A serine on a loop of the target stands out at this site, offering a partner both its hydroxyl and its backbone for hydrogen bonding. The target is a DUF2190 family protein from Actinomycetes, possibly a single domain of it, and the binder is a helical minibinder of 81 residues. Every structure here is modeled, and every verdict on binding is a prediction from that model, not a measurement.

Target sequence: MSTIIQGNQVRAIALGVKVDRATAALPASTTGALFTVTGGRVLVTSIVGRVTTSIQAQANAIKLVATPSGSGAVNDLSGTVESNGLAAGGLLGITGLAADAMVKSTGGGVSNLRNPVVVAAGAIGLNTAATNTGSVEWTLTYVPLDDGASVAAA

Starting binder: SLYEEEMRLLKRIKELYEEIIRLYKKNGEEAKAADLEANYKQFMALLEKIAKKSMEKRIKDHKNFVAYLEEQLAAAEAASQ

Co-folded model of the target and the binder:
Amino acid sequence: MSTIIQGNQVRAIALGVKVDRATAALPASTTGALFTVTGGRVLVTSIVGRVTTSIQAQANAIKLVATPSGSGAVNDLSGTVESNGLAAGGLLGITGLAADAMVKSTGGGVSNLRNPVVVAAGAIGLNTAATNTGSVEWTLTYVPLDDGASVAAA
Amino acid sequence: SLYEEEMRLLKRIKELYEEIIRLYKKNGEEAKAADLEANYKQFMALLEKIAKKSMEKRIKDHKNFVAYLEEQLAAAEAASQ
């Protein structure tokens, strides 16, 4: 009388559901969607970017934002961090407090979300202040707060 | 003219890119060469998409990419020492 639990099921229980977004170029002086939240609210338990093509060495302040699909204002999920020259292998994260800058690391690691964030139906996006070359892939984990809420890569 | 300046900057970008790639390959740094190639291709694709920007803004974008490549060249030259 034992139930075999798969490794991805254990991860889903302990950390939340994982969503991977394929590498893509940075948005060009705008907000680009990274993930779409549908069906209701979710609790984001981690969100990490990995630089896959080094970011061009020019000033470019970046941050994560949430854009609700219904009425409501765009909310910052973080303050800005300077992405100038962040090499491939670099990591990007947030603390979960909107007042805190995005966290970056040149490769060793970044802290997981210290303060998980509630996101309403809409988009989680990356806002860039400039047009830099470079690419980032993203991984997010979440727990649904409303029945039927889910997150998909954008 | 601004057109002439843009063409000169494009020529400089190509020259810098080719020299850096030669140094990276000479030094066996294939990962750095591939990374820079990806940035170069992205820049060229952006120029096609931003053709409607004012000429002044396009010149600024070109100058910023030249500056980026000059930093990469200096790093590549230091690694060759």

That serine is Ser54. From the binder's second helix, Asp35 and Asn39 hydrogen-bond to it, and Asn39 also bonds to target Thr133. Binder Gln42 bonds to target Gly134 and Ser135, while binder Ala38 and Leu46 rest on target Thr53 and Thr131, respectively. From the third helix, Asn64, Phe65 and Tyr68 cover the target loop from Gln56 to Gln58. Each mutant below changes the binder and is compared with the running best.

Q: What happens with asparagine 39 to lysine, phenylalanine 65 to leucine and glutamate 71 to leucine?

A: Predicted affinity decreases sharply, and no reliable pose emerges. Asn39 bridges target Ser54 and Thr133, Phe65 lies against target Gln56, and Glu71 grazes target Ala57. A long, charged lysine may be a poor substitute for the compact amide, but the three effects cannot be separated.

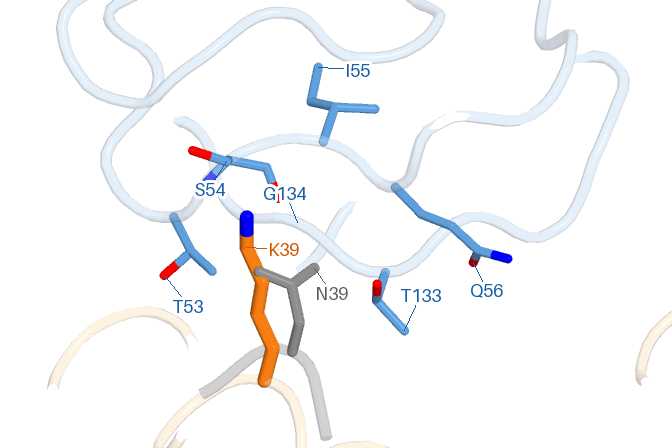
Asparagine 39 to lysine, overlaid on the earlier pose near target Ser54 and Thr133, with the old side chain gray, the new one orange and the target blue. Each close-up shows one of several predicted models, with close polar atoms joined by dashes; the text follows the consensus of the predictions, so the two can differ.

Q: What about phenylalanine 43 to isoleucine?

A: This mutant is predicted to bind far worse, and its placement becomes uncertain. Phe43 only brushes target Thr133, so the ring may matter more for supporting the second helix within the binder.

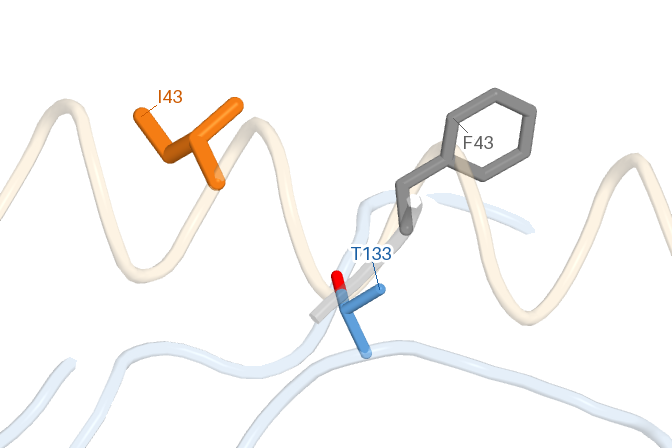
Phenylalanine 43 to isoleucine, overlaid on the earlier pose beside target Thr133.

Q: How does isoleucine 50 to asparagine fare?

A: It comes out ahead in the prediction and becomes the running best. Neither side chain, late in the second helix, keeps contact with the target, so the interface does not explain the gain.

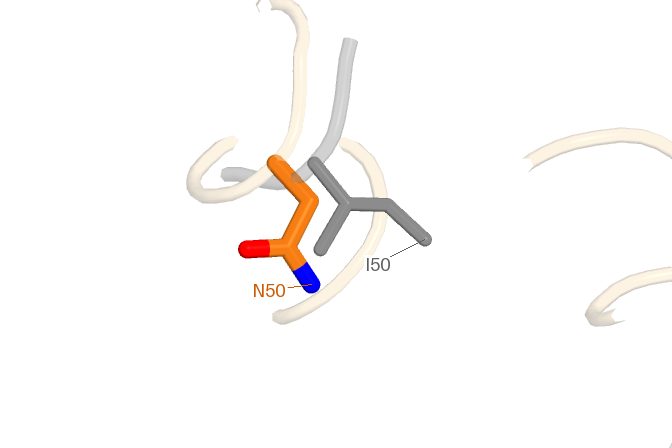
Isoleucine 50 to asparagine, with no target residue close enough to show.

Q: Suppose we combine glutamate 30 to leucine, valine 66 to alanine and leucine 69 to phenylalanine?

A: The calculation strongly disfavors the combination and finds no convincing pose. None of these positions, in the second and third helices, holds the target in the running best. Altered packing within the binder is a possible cause.

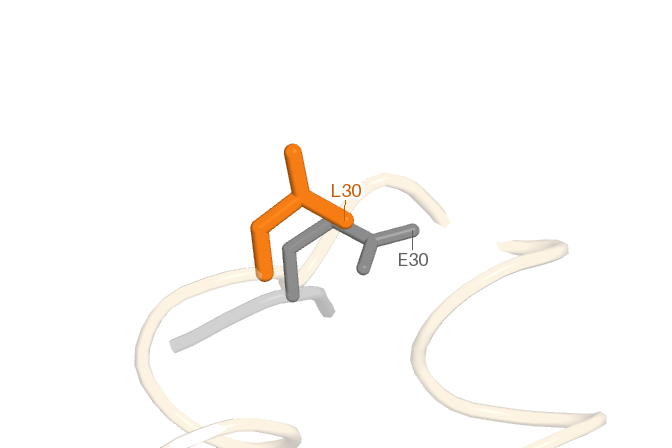
Glutamate 30 to leucine, with no target residue nearby.

Q: And lysine 11 to glutamate, valine 66 to alanine and glutamate 71 to alanine?

A: Predicted affinity is essentially unchanged, so the running best stays. Position 11, in the first helix, and position 66 make no lasting target contact before or after, and Ala71 gives up the faint touch on target Ala57. Alanine at 66 is therefore tolerable, at least in this company.

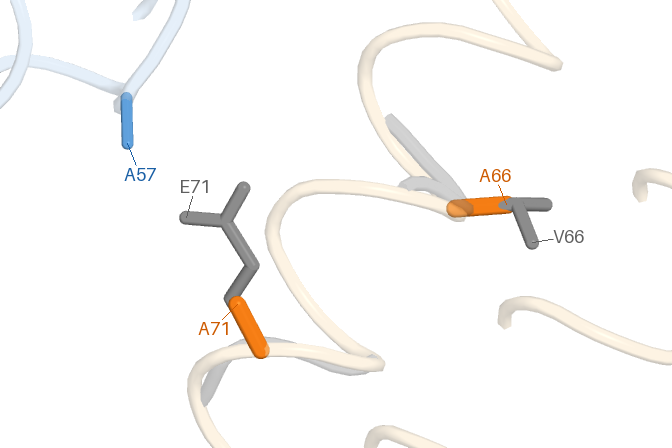
Glutamate 71 to alanine and valine 66 to alanine, shown with target Ala57.

Q: What does aspartate 35 to phenylalanine do?

A: Predicted affinity falls steeply, and the model cannot place the binder with confidence. Asp35 sits against target Ser54, bonding to both its side chain and its backbone. A phenyl ring can make no such bonds, which probably removes an anchor.

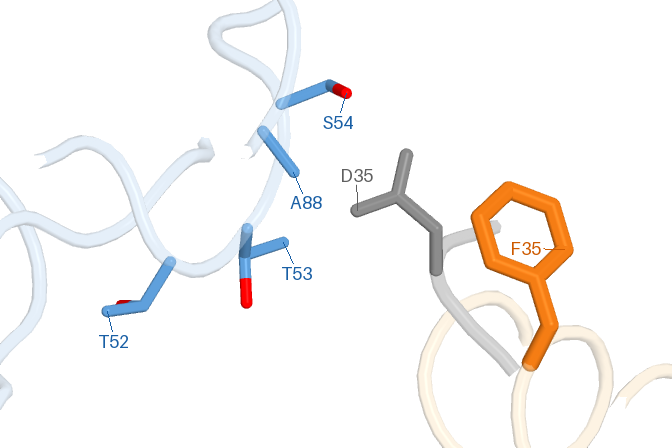
Aspartate 35 to phenylalanine, overlaid on the earlier pose near target Thr52, Thr53, Ser54 and Ala88.

Q: What of leucine 69 to phenylalanine by itself?

A: It is predicted to bind worse. Neither residue engages the target, so the larger ring may be crowding the binder's own helices. It could account for part of the earlier loss alongside Leu30 and Ala66.

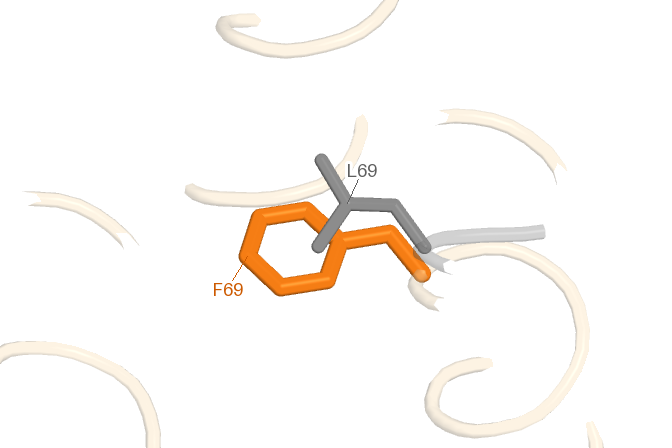
Leucine 69 to phenylalanine, with no target residue in range.

Q: Where does glutamate 71 to proline leave us?

A: Predicted affinity increases, and the proline is carried forward with Asn50. The light contact with target Ala57 disappears, as it did in the alanine mutant that gained nothing, so contacts do not explain the result. Proline tends to bend or break a helix and might reshape this part of the third one.

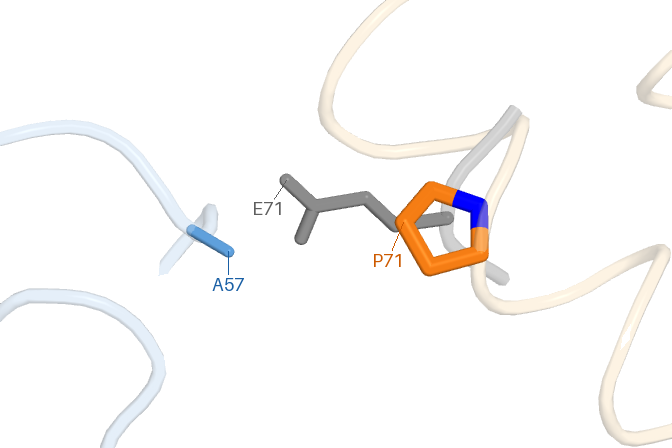
Glutamate 71 to proline beside target Ala57.

Q: What follows from lysine 41 to glutamate?

A: The mutant comes out far behind in the prediction. Position 41 adjoins binder Gln42 but has no persistent target contact with either side chain. The reversed charge may matter, though the contacts give no reason.

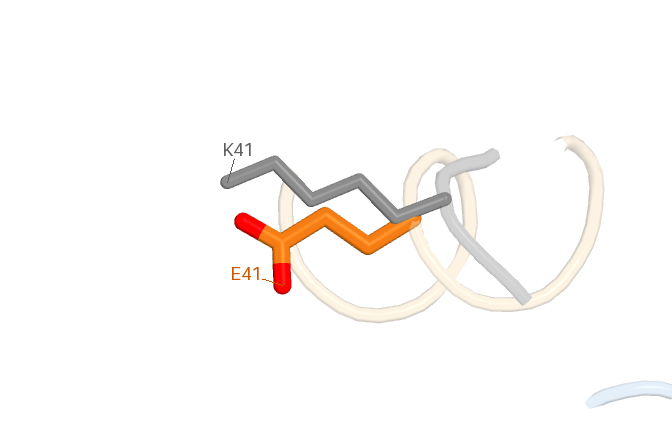
Lysine 41 to glutamate, with no target residue near enough to draw.

Q: And asparagine 50 to aspartate?

A: The calculation disfavors it heavily. Both residues stay clear of the target and are nearly the same shape, which suggests that negative charge is unwelcome at this spot.

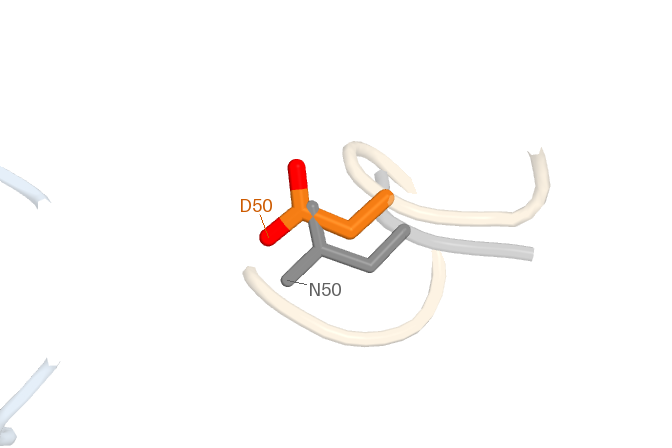
Asparagine 50 to aspartate, without any neighboring target residue.

Q: How do aspartate 35 to glutamine, leucine 46 to aspartate and tyrosine 68 to tryptophan fare together?

A: They are predicted to bind much worse, with no dependable pose. Glutamine lengthens and neutralizes the partner of target Ser54, aspartate puts a charge where leucine meets target Thr131, and tryptophan enlarges the ring on target Gln56 and Ala57. Any of these could contribute.

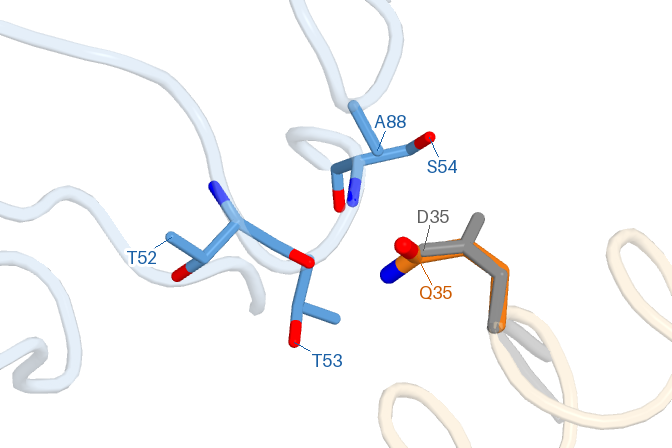
Aspartate 35 to glutamine, overlaid on the earlier pose near target Thr53 and Ser54.

Q: What happens with lysine 49 to alanine?

A: Predicted affinity decreases greatly, although neither residue settles against the target. As at positions 41 and 50, the second helix becomes more negative, so a charge effect is conceivable but unproven.

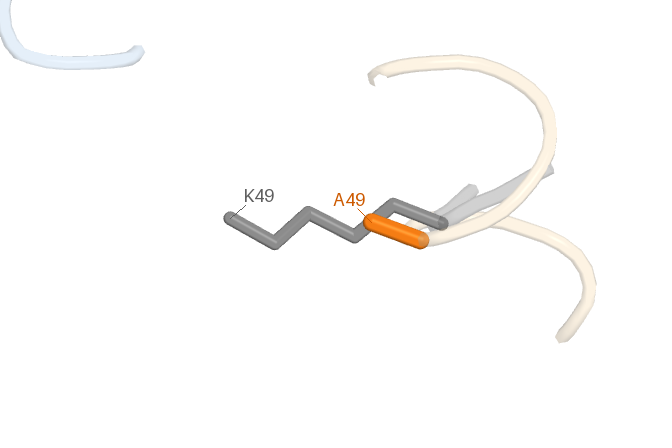
Lysine 49 to alanine, with no target residue within reach.

Q: Suppose we make asparagine 39 to arginine, asparagine 64 to histidine and tyrosine 68 to tryptophan?

A: This mutant lands far behind in the prediction, its binding mode unresolved. The original residues meet target Ser54 and Thr133, Gln58, and Gln56 and Ala57, respectively. Every replacement is bulkier, so crowding is plausible, though no single change can be blamed.

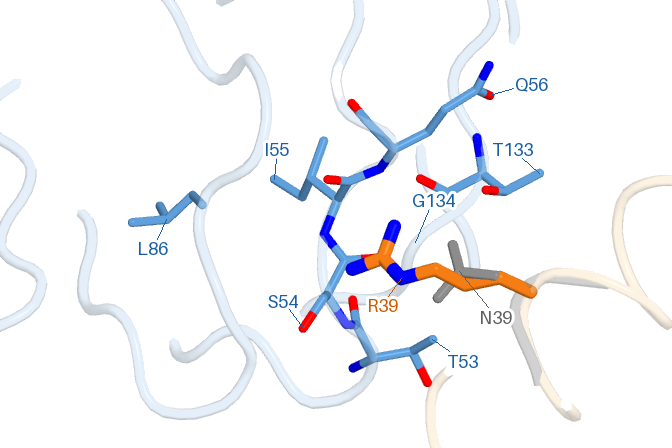
Asparagine 39 to arginine, overlaid on the earlier pose near target Ser54, Gln56 and Thr133.

Q: What about asparagine 39 to threonine alone?

A: It is predicted to bind far worse, and no trustworthy pose remains. Threonine is polar too, but shorter and branched, and probably cannot span the target's Ser54 backbone and Thr133 as asparagine does. Polarity alone seems insufficient here.

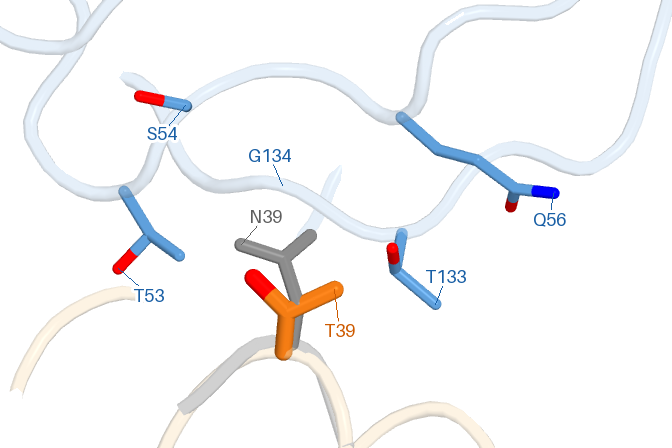
Asparagine 39 to threonine, overlaid on the earlier pose near target Ser54 and Thr133.

Q: What comes of alanine 38 to asparagine, glutamine 42 to tyrosine and phenylalanine 65 to histidine?

A: The set is strongly disfavored by the calculation, which leaves the docking in doubt. Ala38 fits against target Thr53, Gln42 bonds to the target's Gly134 backbone and Ser135, and Phe65 covers target Gln56. Added bulk, the lost glutamine amide or the more polar ring might each hurt.

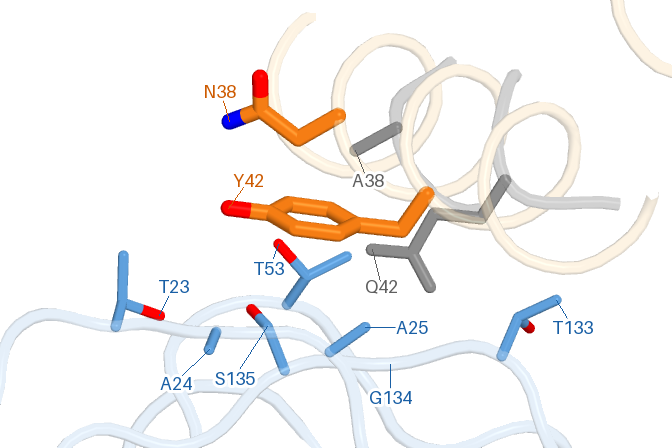
Glutamine 42 to tyrosine and alanine 38 to asparagine, near target Thr53, Thr133, Gly134 and Ser135.

Q: And lysine 52 to aspartate, lysine 53 to arginine and asparagine 64 to serine?

A: Predicted affinity increases, and all three join the running best. Ser64 keeps the hydrogen bond to target Gln58 without asparagine's packing there, while binder loop positions 52 and 53 remain off the target. The contacts do not reveal which change helps. This mutant also becomes more negative, so net charge cannot be a general explanation for earlier losses.

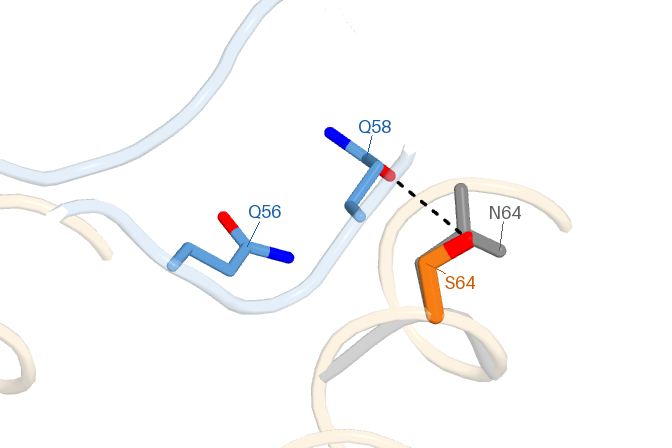
Asparagine 64 to serine beside target Gln56 and Gln58.

Q: What do aspartate 35 to glutamate, glutamine 42 to asparagine and serine 64 to histidine do?

A: Predicted affinity drops a long way, and the model settles on no firm pose. The partner of target Ser54 lengthens, that of target Gly134 and Ser135 shortens, and that of target Gln58 becomes a ring. The first two keep their functional groups, hinting that reach matters, though histidine could also be responsible.

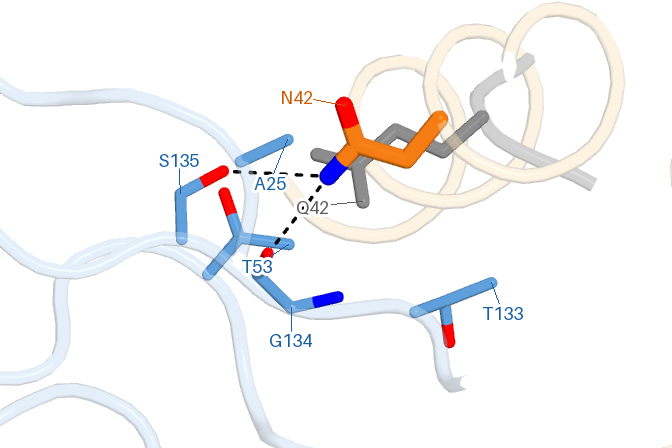
Glutamine 42 to asparagine near target Thr133, Gly134 and Ser135.

Q: How about alanine 38 to aspartate, asparagine 39 to histidine and glutamine 42 to lysine?

A: The mutant comes out far behind in the prediction, despite forming new contacts. Asp38 and Lys42 hydrogen-bond to target Thr53, and His39 bonds to target Ser54 and Thr133. Binder Arg53 now reaches target Ala28, and binder Asp61 reaches target Thr131. However, position 42 lets go of target Gly134 and Ser135, Asp35 loses its packing and backbone bond at target Ser54, and Tyr68 leaves target Ala57. The new contacts apparently do not make up for the original arrangement.

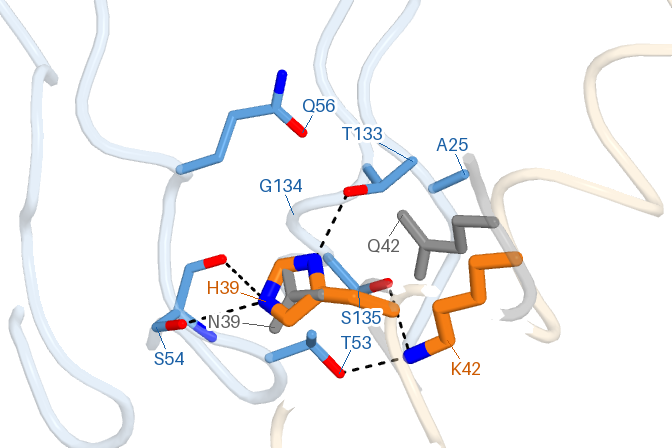
Asparagine 39 to histidine and glutamine 42 to lysine, near target Thr53, Ser54, Thr133 and Ser135.

The best design overall carries Asn50, Asp52, Arg53, Ser64 and Pro71. It is predicted to bind far better than the start, with a confidently modeled and almost unchanged interface.

Final binder: SLYEEEMRLLKRIKELYEEIIRLYKKNGEEAKAADLEANYKQFMALLEKNADRSMEKRIKDHKSFVAYLEPQLAAAEAASQ

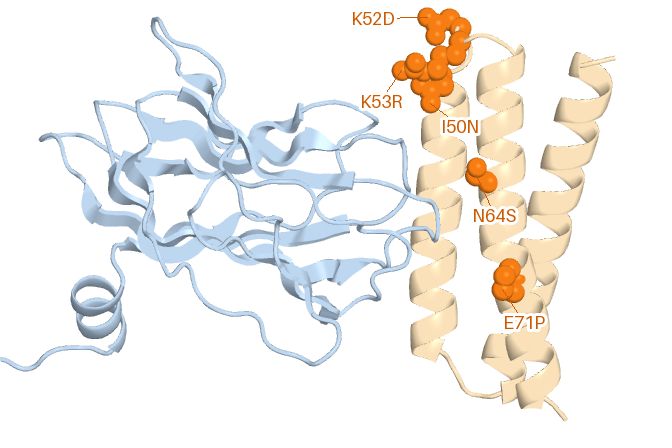
The final complex, with the target pale blue, the binder pale orange and the side chains that differ from the start as orange spheres.

What the predictions favor against this target is a set of well-spaced polar side chains on the binder's second helix: aspartate at 35 for target Ser54, asparagine at 39 bridging target Ser54 and Thr133, and glutamine at 42 for target Gly134 and Ser135. Around them, the best design keeps a small alanine at 38 against target Thr53, leucine at 46 against target Thr131, a small hydrogen-bonding residue at 64 for target Gln58, and aromatic rings at 65 and 68 over target Gln56, with the latter also covering Ala57. Only positions 35 and 39 among these are tested singly, so the other preferences are less certain.

Outside the main contacts, the predictions favor keeping Lys41, Phe43, Lys49 and Leu69, with asparagine at 50 and proline at 71. They disfavor acidic residues at 41 and 50, a phenyl ring at 35, threonine at 39, and combinations that resize the polar anchors, even when new hydrogen bonds appear.